Recognition of a Pseudomonas tail fiber assembly protein by a minibinder

An exposed β-strand poses a double chemical problem: a partner must satisfy its backbone hydrogen-bonding groups while accommodating the side chains alongside. The target here, a Pseudomonas tail fiber assembly protein, offers strands bearing both nonpolar and charged residues to a 70-residue binder. The effect of every change is inferred from modelling, so structures and outcomes alike are computed rather than measured.

Target sequence: MRDFIDTSNNSIWSFDDDVVFEIEEGIYTFYTASGVKVVNVPTTLAPYTPPVITPEEAAVIEKKRLWRVRQQDALVALVATDTVALRCFKAGVPYPQDWNEYTWALRDIISVEGGDPAAQFPIEPDYPANT

Starting binder: SPPPPRYRVIPVPLRDGKEAVPLGIPIDPNGEELPDDEEDARYVVNDSPNGPPRRLTRAEAERYIEELRQ

The two are predicted to dock like this:
Amino acid sequence: MRDFIDTSNNSIWSFDDDVVFEIEEGIYTFYTASGVKVVNVPTTLAPYTPPVITPEEAAVIEKKRLWRVRQQDALVALVATDTVALRCFKAGVPYPQDWNEYTWALRDIISVEGGDPAAQFPIEPDYPANT
Amino acid sequence: SPPPPRYRVIPVPLRDGKEAVPLGIPIDPNGEELPDDEEDARYVVNDSPNGPPRRLTRAEAERYIEELRQ
């Protein structure tokens, strides 16, 4: 793919590698591999080089993405604990300490930036007795 | 602000075989086609030298290409 940016609107136009181009007075003209001229291409196209990302930078980006996924999983799990808390309340049973610790572990994941996405996810306790 | 639109350009030869027009297929930053939305006219074709680009749904763009292949 050869990329061009349309400087009038910042859209990016990617041409296949077999497309040939020529430049005259700052204006690009494009031809198919068979030599057919591509007309009506915007005169505002300029070459576009995407930022180069090292393997190390890509790994940092992926680790951050995986942590955000884990944060979302923790949010889903935390919301699911609402039903357990409601059952304890309706039964007149105190909210168990292991469930309290579990919900706080989930909240820590949600609120912390840059955590380890490979660490063990908090383990849901057994359902509270007498509820 | 939304990221700028990206297009893979397909040159579509006109029936006379002397020129081609650009058809833009919307793509993500990795070069993969975006998910289809039947109501969204996200494809563009520049087939008028003095007119604005026409926007096409995916079905319209596929029909456009197929008609020129005949």

Each mutant is made from the best design so far, called the reference. Residues belong to the binder unless assigned to the target.

1. Ile27His + Val44Tyr alters the second and third strands, where the old residues graze target Ser14 and Trp13, respectively. The mutant looks like a step backward in predicted binding. His27 still only brushes Ser14, and Tyr44 finds no lasting partner. The larger rings may fit poorly, though such sparse contacts explain little.

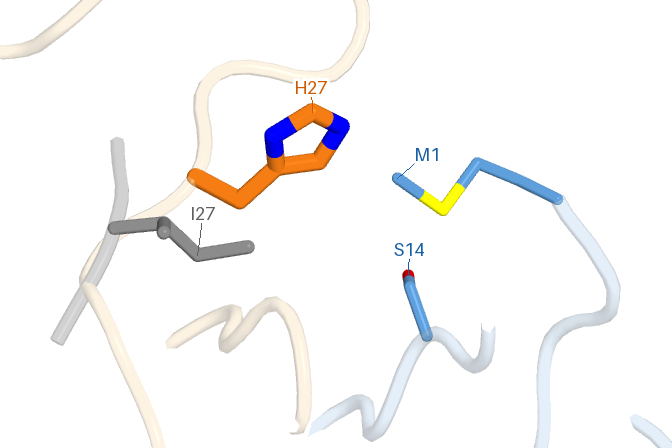
Ile27His near target Met1 and Ser14, with the old side chain gray, the new orange and target residues blue. In every panel, a dashed line is a polar contact in that particular model; some don't hold up in repeat predictions, and the text doesn't count them.

2. Arg8Glu + Ser48Arg replaces a first-strand arginine that lies against target Met1 and forms a salt bridge with target Asp16, plus a loop serine skimming target Asn40. The predicted verdict is a severely impaired binder. No reliable binding geometry emerges. Placing a carboxylate beside Asp16 plausibly turns attraction into repulsion.

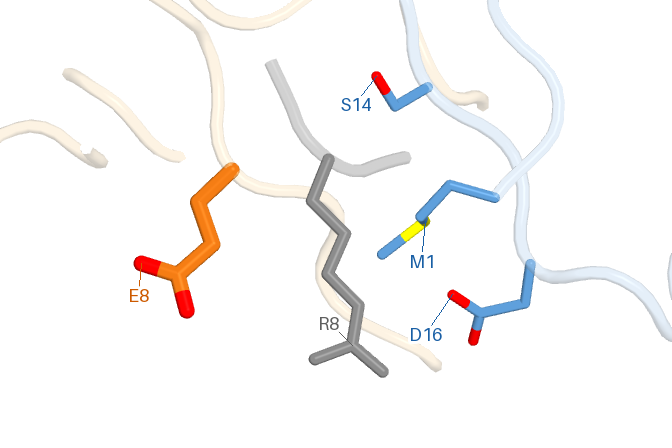
Arg8Glu, superimposed on the reference, with target Met1, Ser14 and Asp16.

3. Arg8Tyr + Pro22Leu changes the same arginine and a second-strand proline resting on target Val38 and Asn40. The pair seems to hurt predicted binding badly. Tyr8 meets target Met1 and Ser14 but forms no salt bridge, while Leu22 has no persistent contact. Both strands give up an interaction, and either loss could be responsible.

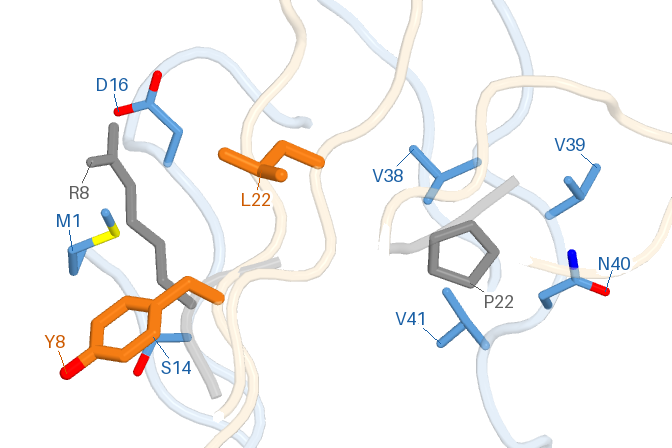
Arg8Tyr + Pro22Leu with target Met1, Asp16, Val38 and Asn40.

4. Arg8His + Glu19Tyr exchanges the partner of target Asp16 and a second-strand glutamate lying against target Val39. This mutant is expected to bind far more weakly than the reference. The model cannot place it with confidence. Histidine, shorter and mostly neutral, is probably a poor substitute for arginine, although Tyr19 may contribute.

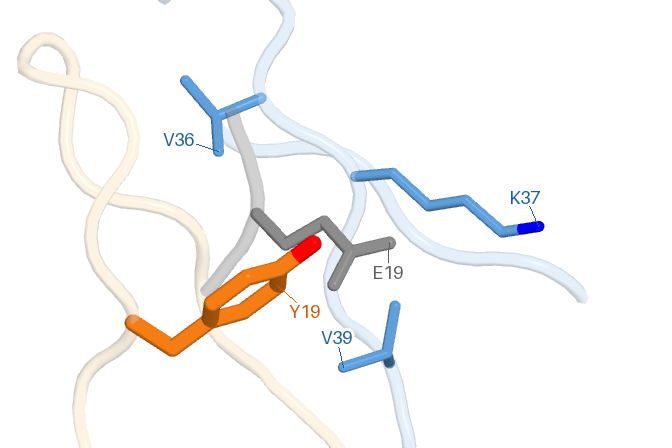
Glu19Tyr, superimposed on the reference, with target Val36, Lys37 and Val39.

5. Arg6Ile + Arg8Met replaces both first-strand arginines; Arg6 pairs with target Asp3 and touches target Ile12, while Arg8 pairs with target Asp16. The prediction is a large regression. The binder's placement becomes uncertain, presumably because nonpolar side chains can complement neither carboxylate.

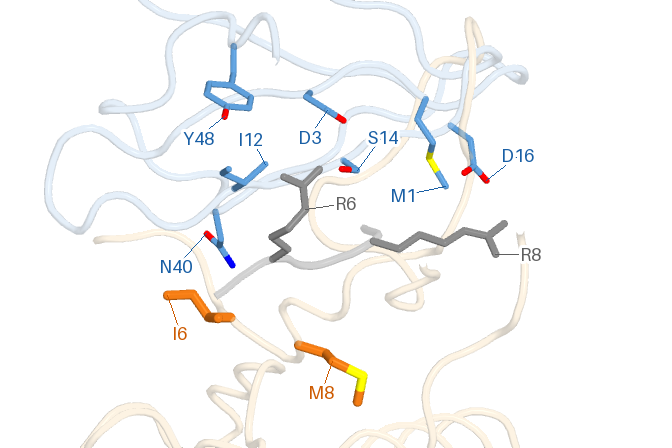
Arg6Ile + Arg8Met, superimposed on the reference, with target Met1, Asp3, Ile12 and Asp16.

6. Glu19Pro + Asp47Glu alters the contact with target Val39 and a loop residue just reaching target Asn40. In the model, this looks like a long step backward. No dependable complex is found. Proline lacks an amide hydrogen and restricts the backbone, so it may distort the second strand.

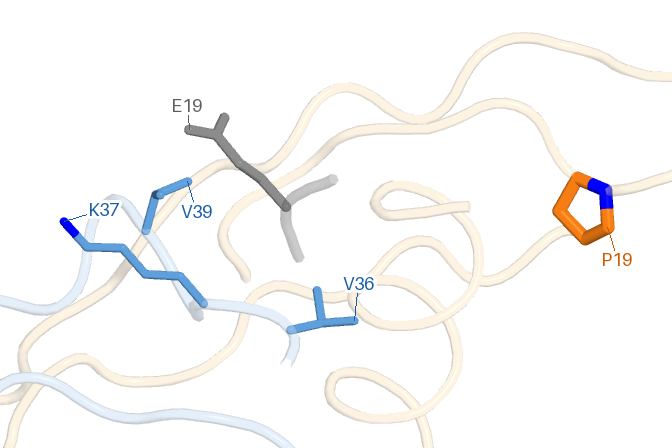
Glu19Pro, superimposed on the reference, with target Val36, Lys37 and Val39.

7. Pro4Leu + Pro22Ala replaces an N-terminal loop proline touching target Asn10 and the proline against target Val38 and Asn40. The computed verdict is an improved binder. Leu4 settles on target Ile12, and Ala22 makes a backbone hydrogen bond with target Val39. A nonpolar contact and a restored amide hydrogen, which can extend strand pairing, are both plausible causes. Leucine at 22 made no such bond, so small size may also matter. This mutant becomes the reference.

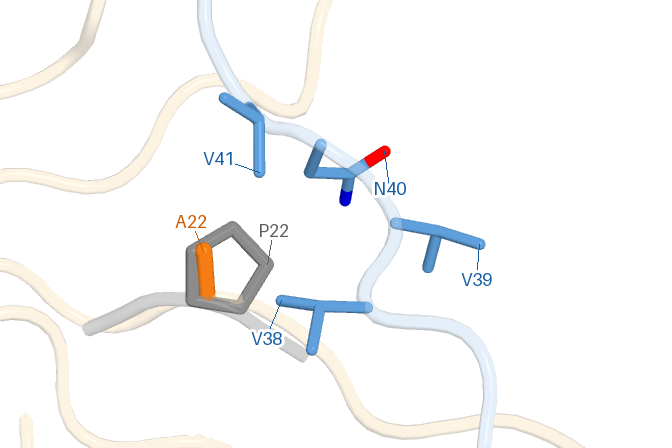
Pro22Ala with target Val38, Val39, Asn40 and Val41.

8. Ile27Thr + Tyr64Trp changes a strand residue grazing target Ser14 and a helix residue grazing target Asn40. The pair seems to do essentially nothing to predicted binding. Neither new side chain holds a contact, consistent with peripheral positions, and the reference stands.

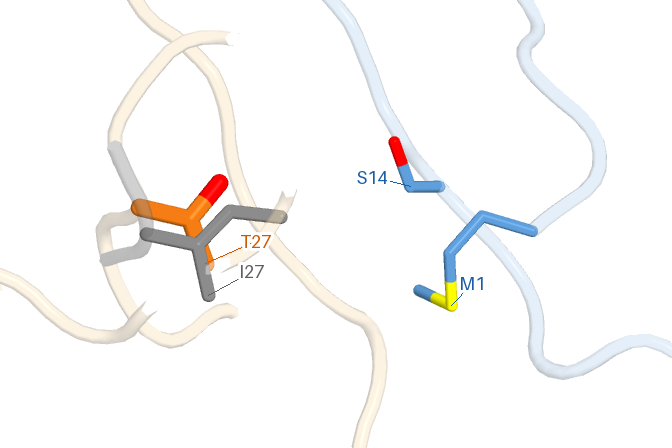
Ile27Thr near target Met1 and Ser14.

9. Arg6Asn + Lys18Ile replaces the partner of target Asp3 and a loop lysine brushing target Val36 and Lys37. Binding is predicted to be much weaker. Asn6 retains the contact with target Ile12 but not the salt bridge, and Ile18 adds a backbone hydrogen bond with target Lys37. The lost charges may outweigh that addition.

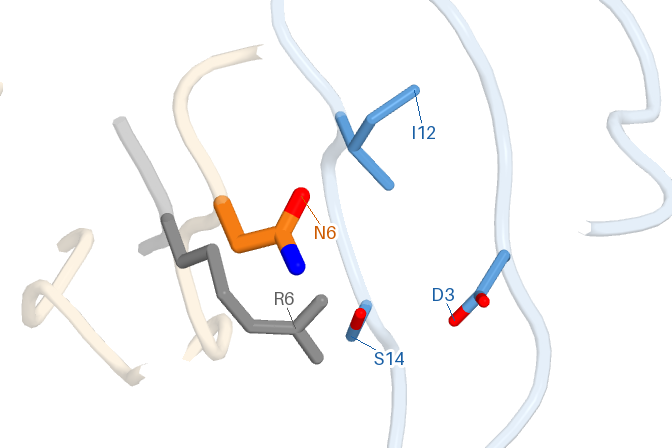
Arg6Asn with target Asp3, Ile12 and Ser14.

10. Tyr7Ala + Arg8Met changes a first-strand tyrosine lying on target Ser11 and Trp13, along with the arginine bridging to target Asp16. The model indicates a steep regression. The binder shifts; Ala7 keeps its backbone bonds with target Ile12 and Ser14, and Met8 still touches target Met1. Strand pairing apparently cannot compensate for losing both the aromatic contact and the salt bridge.

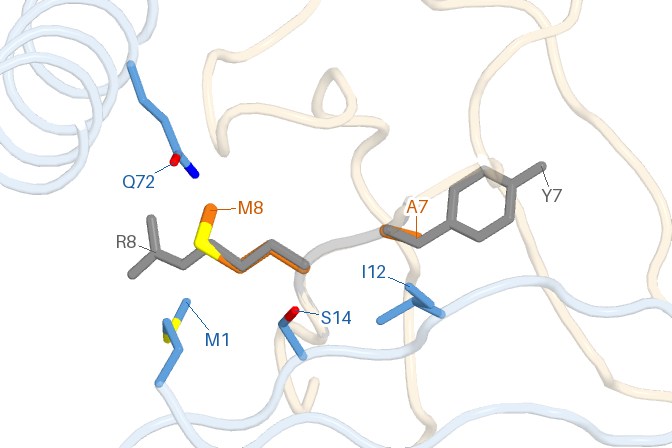
Tyr7Ala + Arg8Met, with the reference superimposed, near target Met1, Ile12 and Ser14.

11. Leu4Phe + Ile27Phe enlarges the residues resting on target Ile12 and skimming target Ser14. The mutant looks like a step backward in the calculation. Yet Phe4 reaches target Ile5, Asn10 and Ile12, and Phe27 lies against Ser14. These added contacts do not account for the decline.

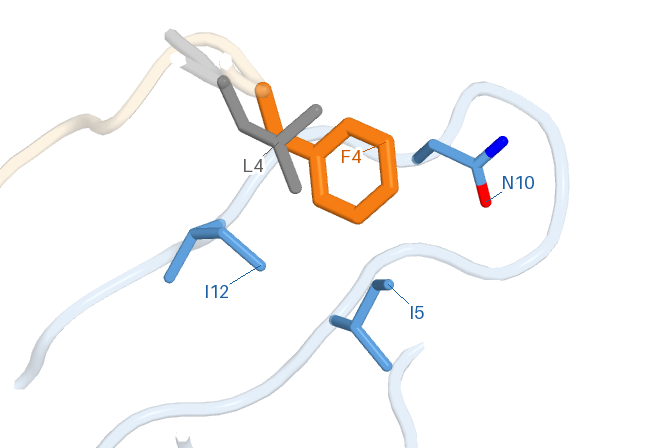
Leu4Phe, with the reference superimposed, beside target Ile5, Asn10 and Ile12.

12. Arg8Ile + Val21Gly replaces the partner of target Asp16 and a second-strand valine against target Asn40. The predicted verdict is an impaired binder. The binder moves, and both new residues only skim the target. Isoleucine cannot hydrogen-bond through its side chain, and glycine may loosen the strand.

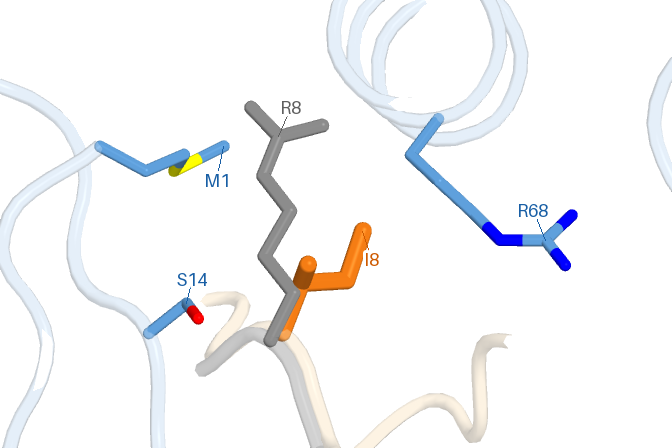
Arg8Ile, with the reference superimposed, near target Met1, Ser14 and Arg68.

13. Asp37Asn + Tyr64Phe changes a loop aspartate without a stable contact and the helix tyrosine grazing target Asn40. The pair seems to help predicted binding. Asn37 lightly touches target Arg68 and Gln72, while Phe64 holds no contact. Asp28 and Pro29 now meet target Ile61, although Asp28 also approaches the like-charged target Glu62. The benefit may come indirectly, from the loop settling against the target's helix. Both changes enter the reference.

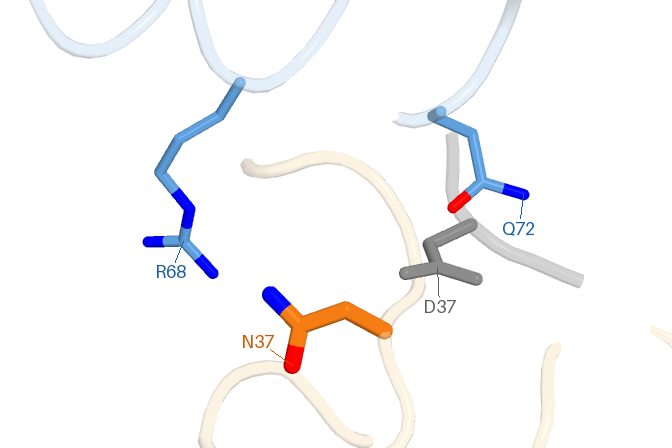
Asp37Asn, with the reference superimposed, beside target Arg68 and Gln72.

14. Val9Phe + Ala20Pro alters two strand-pairing residues. Val9 lies on target Trp13 and Phe15 and bonds to the backbone of target Ser14; Ala20 makes backbone bonds with target Lys37 and Val39. Far weaker binding is predicted. Phe9 preserves its contacts, but Pro20, despite touching target Val36, Lys37 and Val38, loses the Lys37 bond. Proline's missing amide hydrogen is a likely cause, though phenylalanine's bulk may contribute.

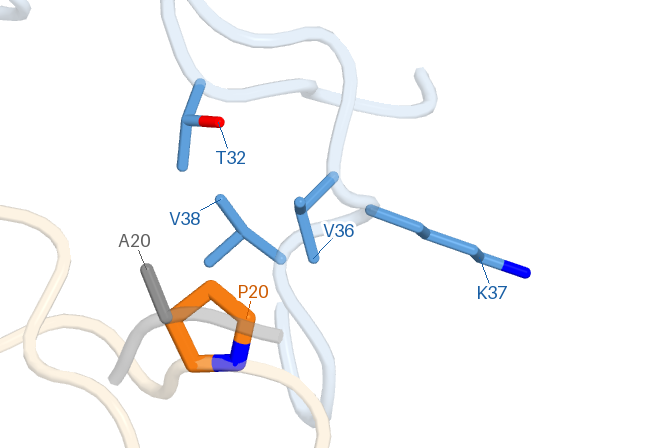
Ala20Pro with target Thr32, Val36, Lys37 and Val38.

15. Ile25Val + Glu39Pro changes a second-strand residue and a loop residue, neither in regular contact with the target. The computed result is an improvement. The replacements also stay clear, but Ala22 gains contact with target Val41, and Asn46 regains a hydrogen bond to the backbone of target Asn40. An indirect effect, perhaps a stiffer loop, is plausible. This mutant is the new reference.

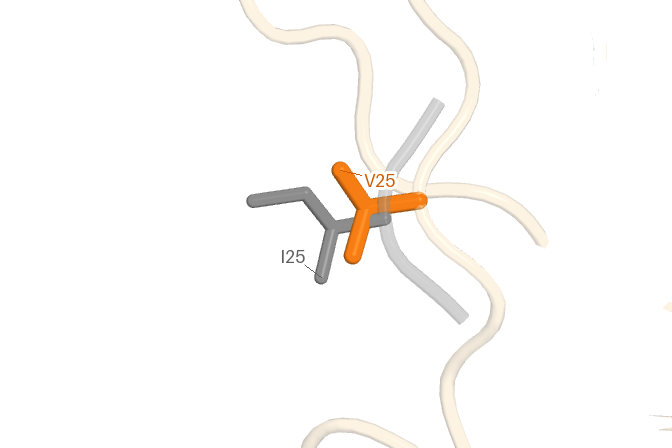
Ile25Val, with no target residue near enough to draw.

16. Leu4Asn + Asp28Phe replaces the leucine on target Ile12 and the loop aspartate beside target Ile61 and Glu62. This looks like a step backward in predicted affinity. Asn4 trades Ile12 for a hydrogen bond to target Asn10. Phe28 meets target Ile61, Lys64 and Arg65, and Glu38 gains a salt bridge with target Lys64, but Asn30 and Pro35 lose contacts with target Ala58 and Arg65, respectively. Those losses may outweigh the relief of charge repulsion.

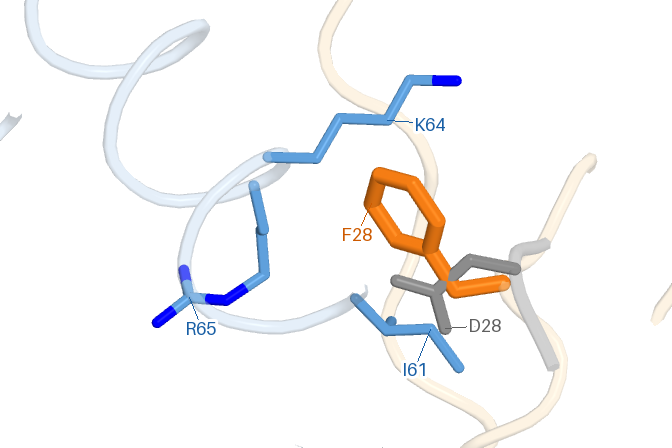
Asp28Phe with target Ile61, Lys64 and Arg65.

17. Arg8Gln + Ala20Glu changes the arginine contacting target Met1 and Asp16 and the alanine paired with target Lys37 and Val39. The predicted verdict is an equivalent binder. Gln8 keeps Met1 and hydrogen-bonds to Asp16; Glu20 preserves both backbone bonds and adds contacts with target Thr32 and Val36. A neutral donor may therefore suffice at position 8, unless Glu20 masks a loss. The reference stands.

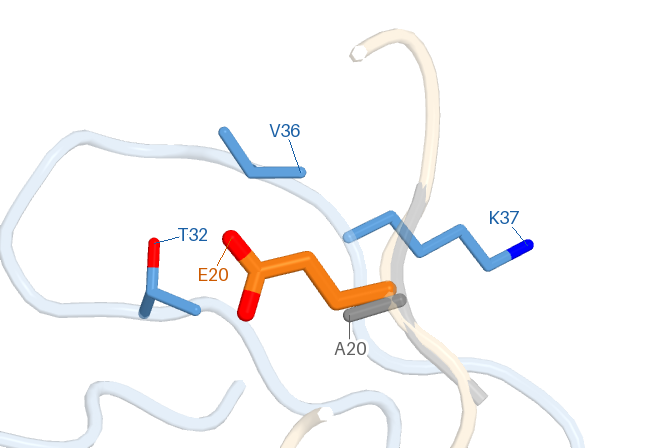
Ala20Glu with target Thr32, Val36 and Lys37.

The best design is mutant 15, predicted to bind far better than the start, with a confidently modelled interface. It carries Pro4Leu + Pro22Ala + Ile25Val + Asp37Asn + Tyr64Phe + Glu39Pro.

Final binder: SPPLPRYRVIPVPLRDGKEAVALGVPIDPNGEELPDNEPDARYVVNDSPNGPPRRLTRAEAERFIEELRQ

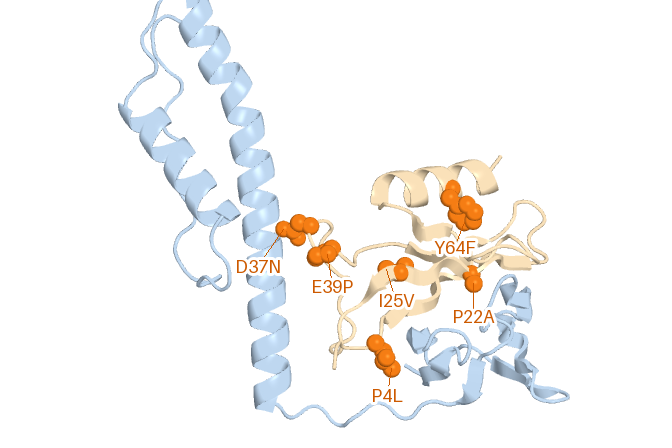
The final complex, with the target pale blue, the binder pale orange and changed side chains as orange spheres.

The predictions favor a binder that pairs with two target strands, although changes made in pairs leave individual contributions uncertain. Positions 5, 7 and 9 bond to the backbone of target Ile12 and Ser14, with leucine at 4, an aromatic ring at 7 and valine at 9 covering nonpolar surface. Position 8 favors a long hydrogen-bond donor, arginine or possibly glutamine, facing target Asp16. Arginine is also preferred at 6, though its salt bridge is absent from the final model.

Positions 20 and 22 need free amide hydrogens for pairing with target Lys37 and Val39, and a small side chain appears to suit 22. The loop spanning 28 to 38 adds contacts along the target's helix, including Asn37 and Glu38 against target Arg68. The models argue against proline at 19, 20 or 22, acidic or nonpolar residues at 8, and aromatic bulk added merely to enlarge the contact surface.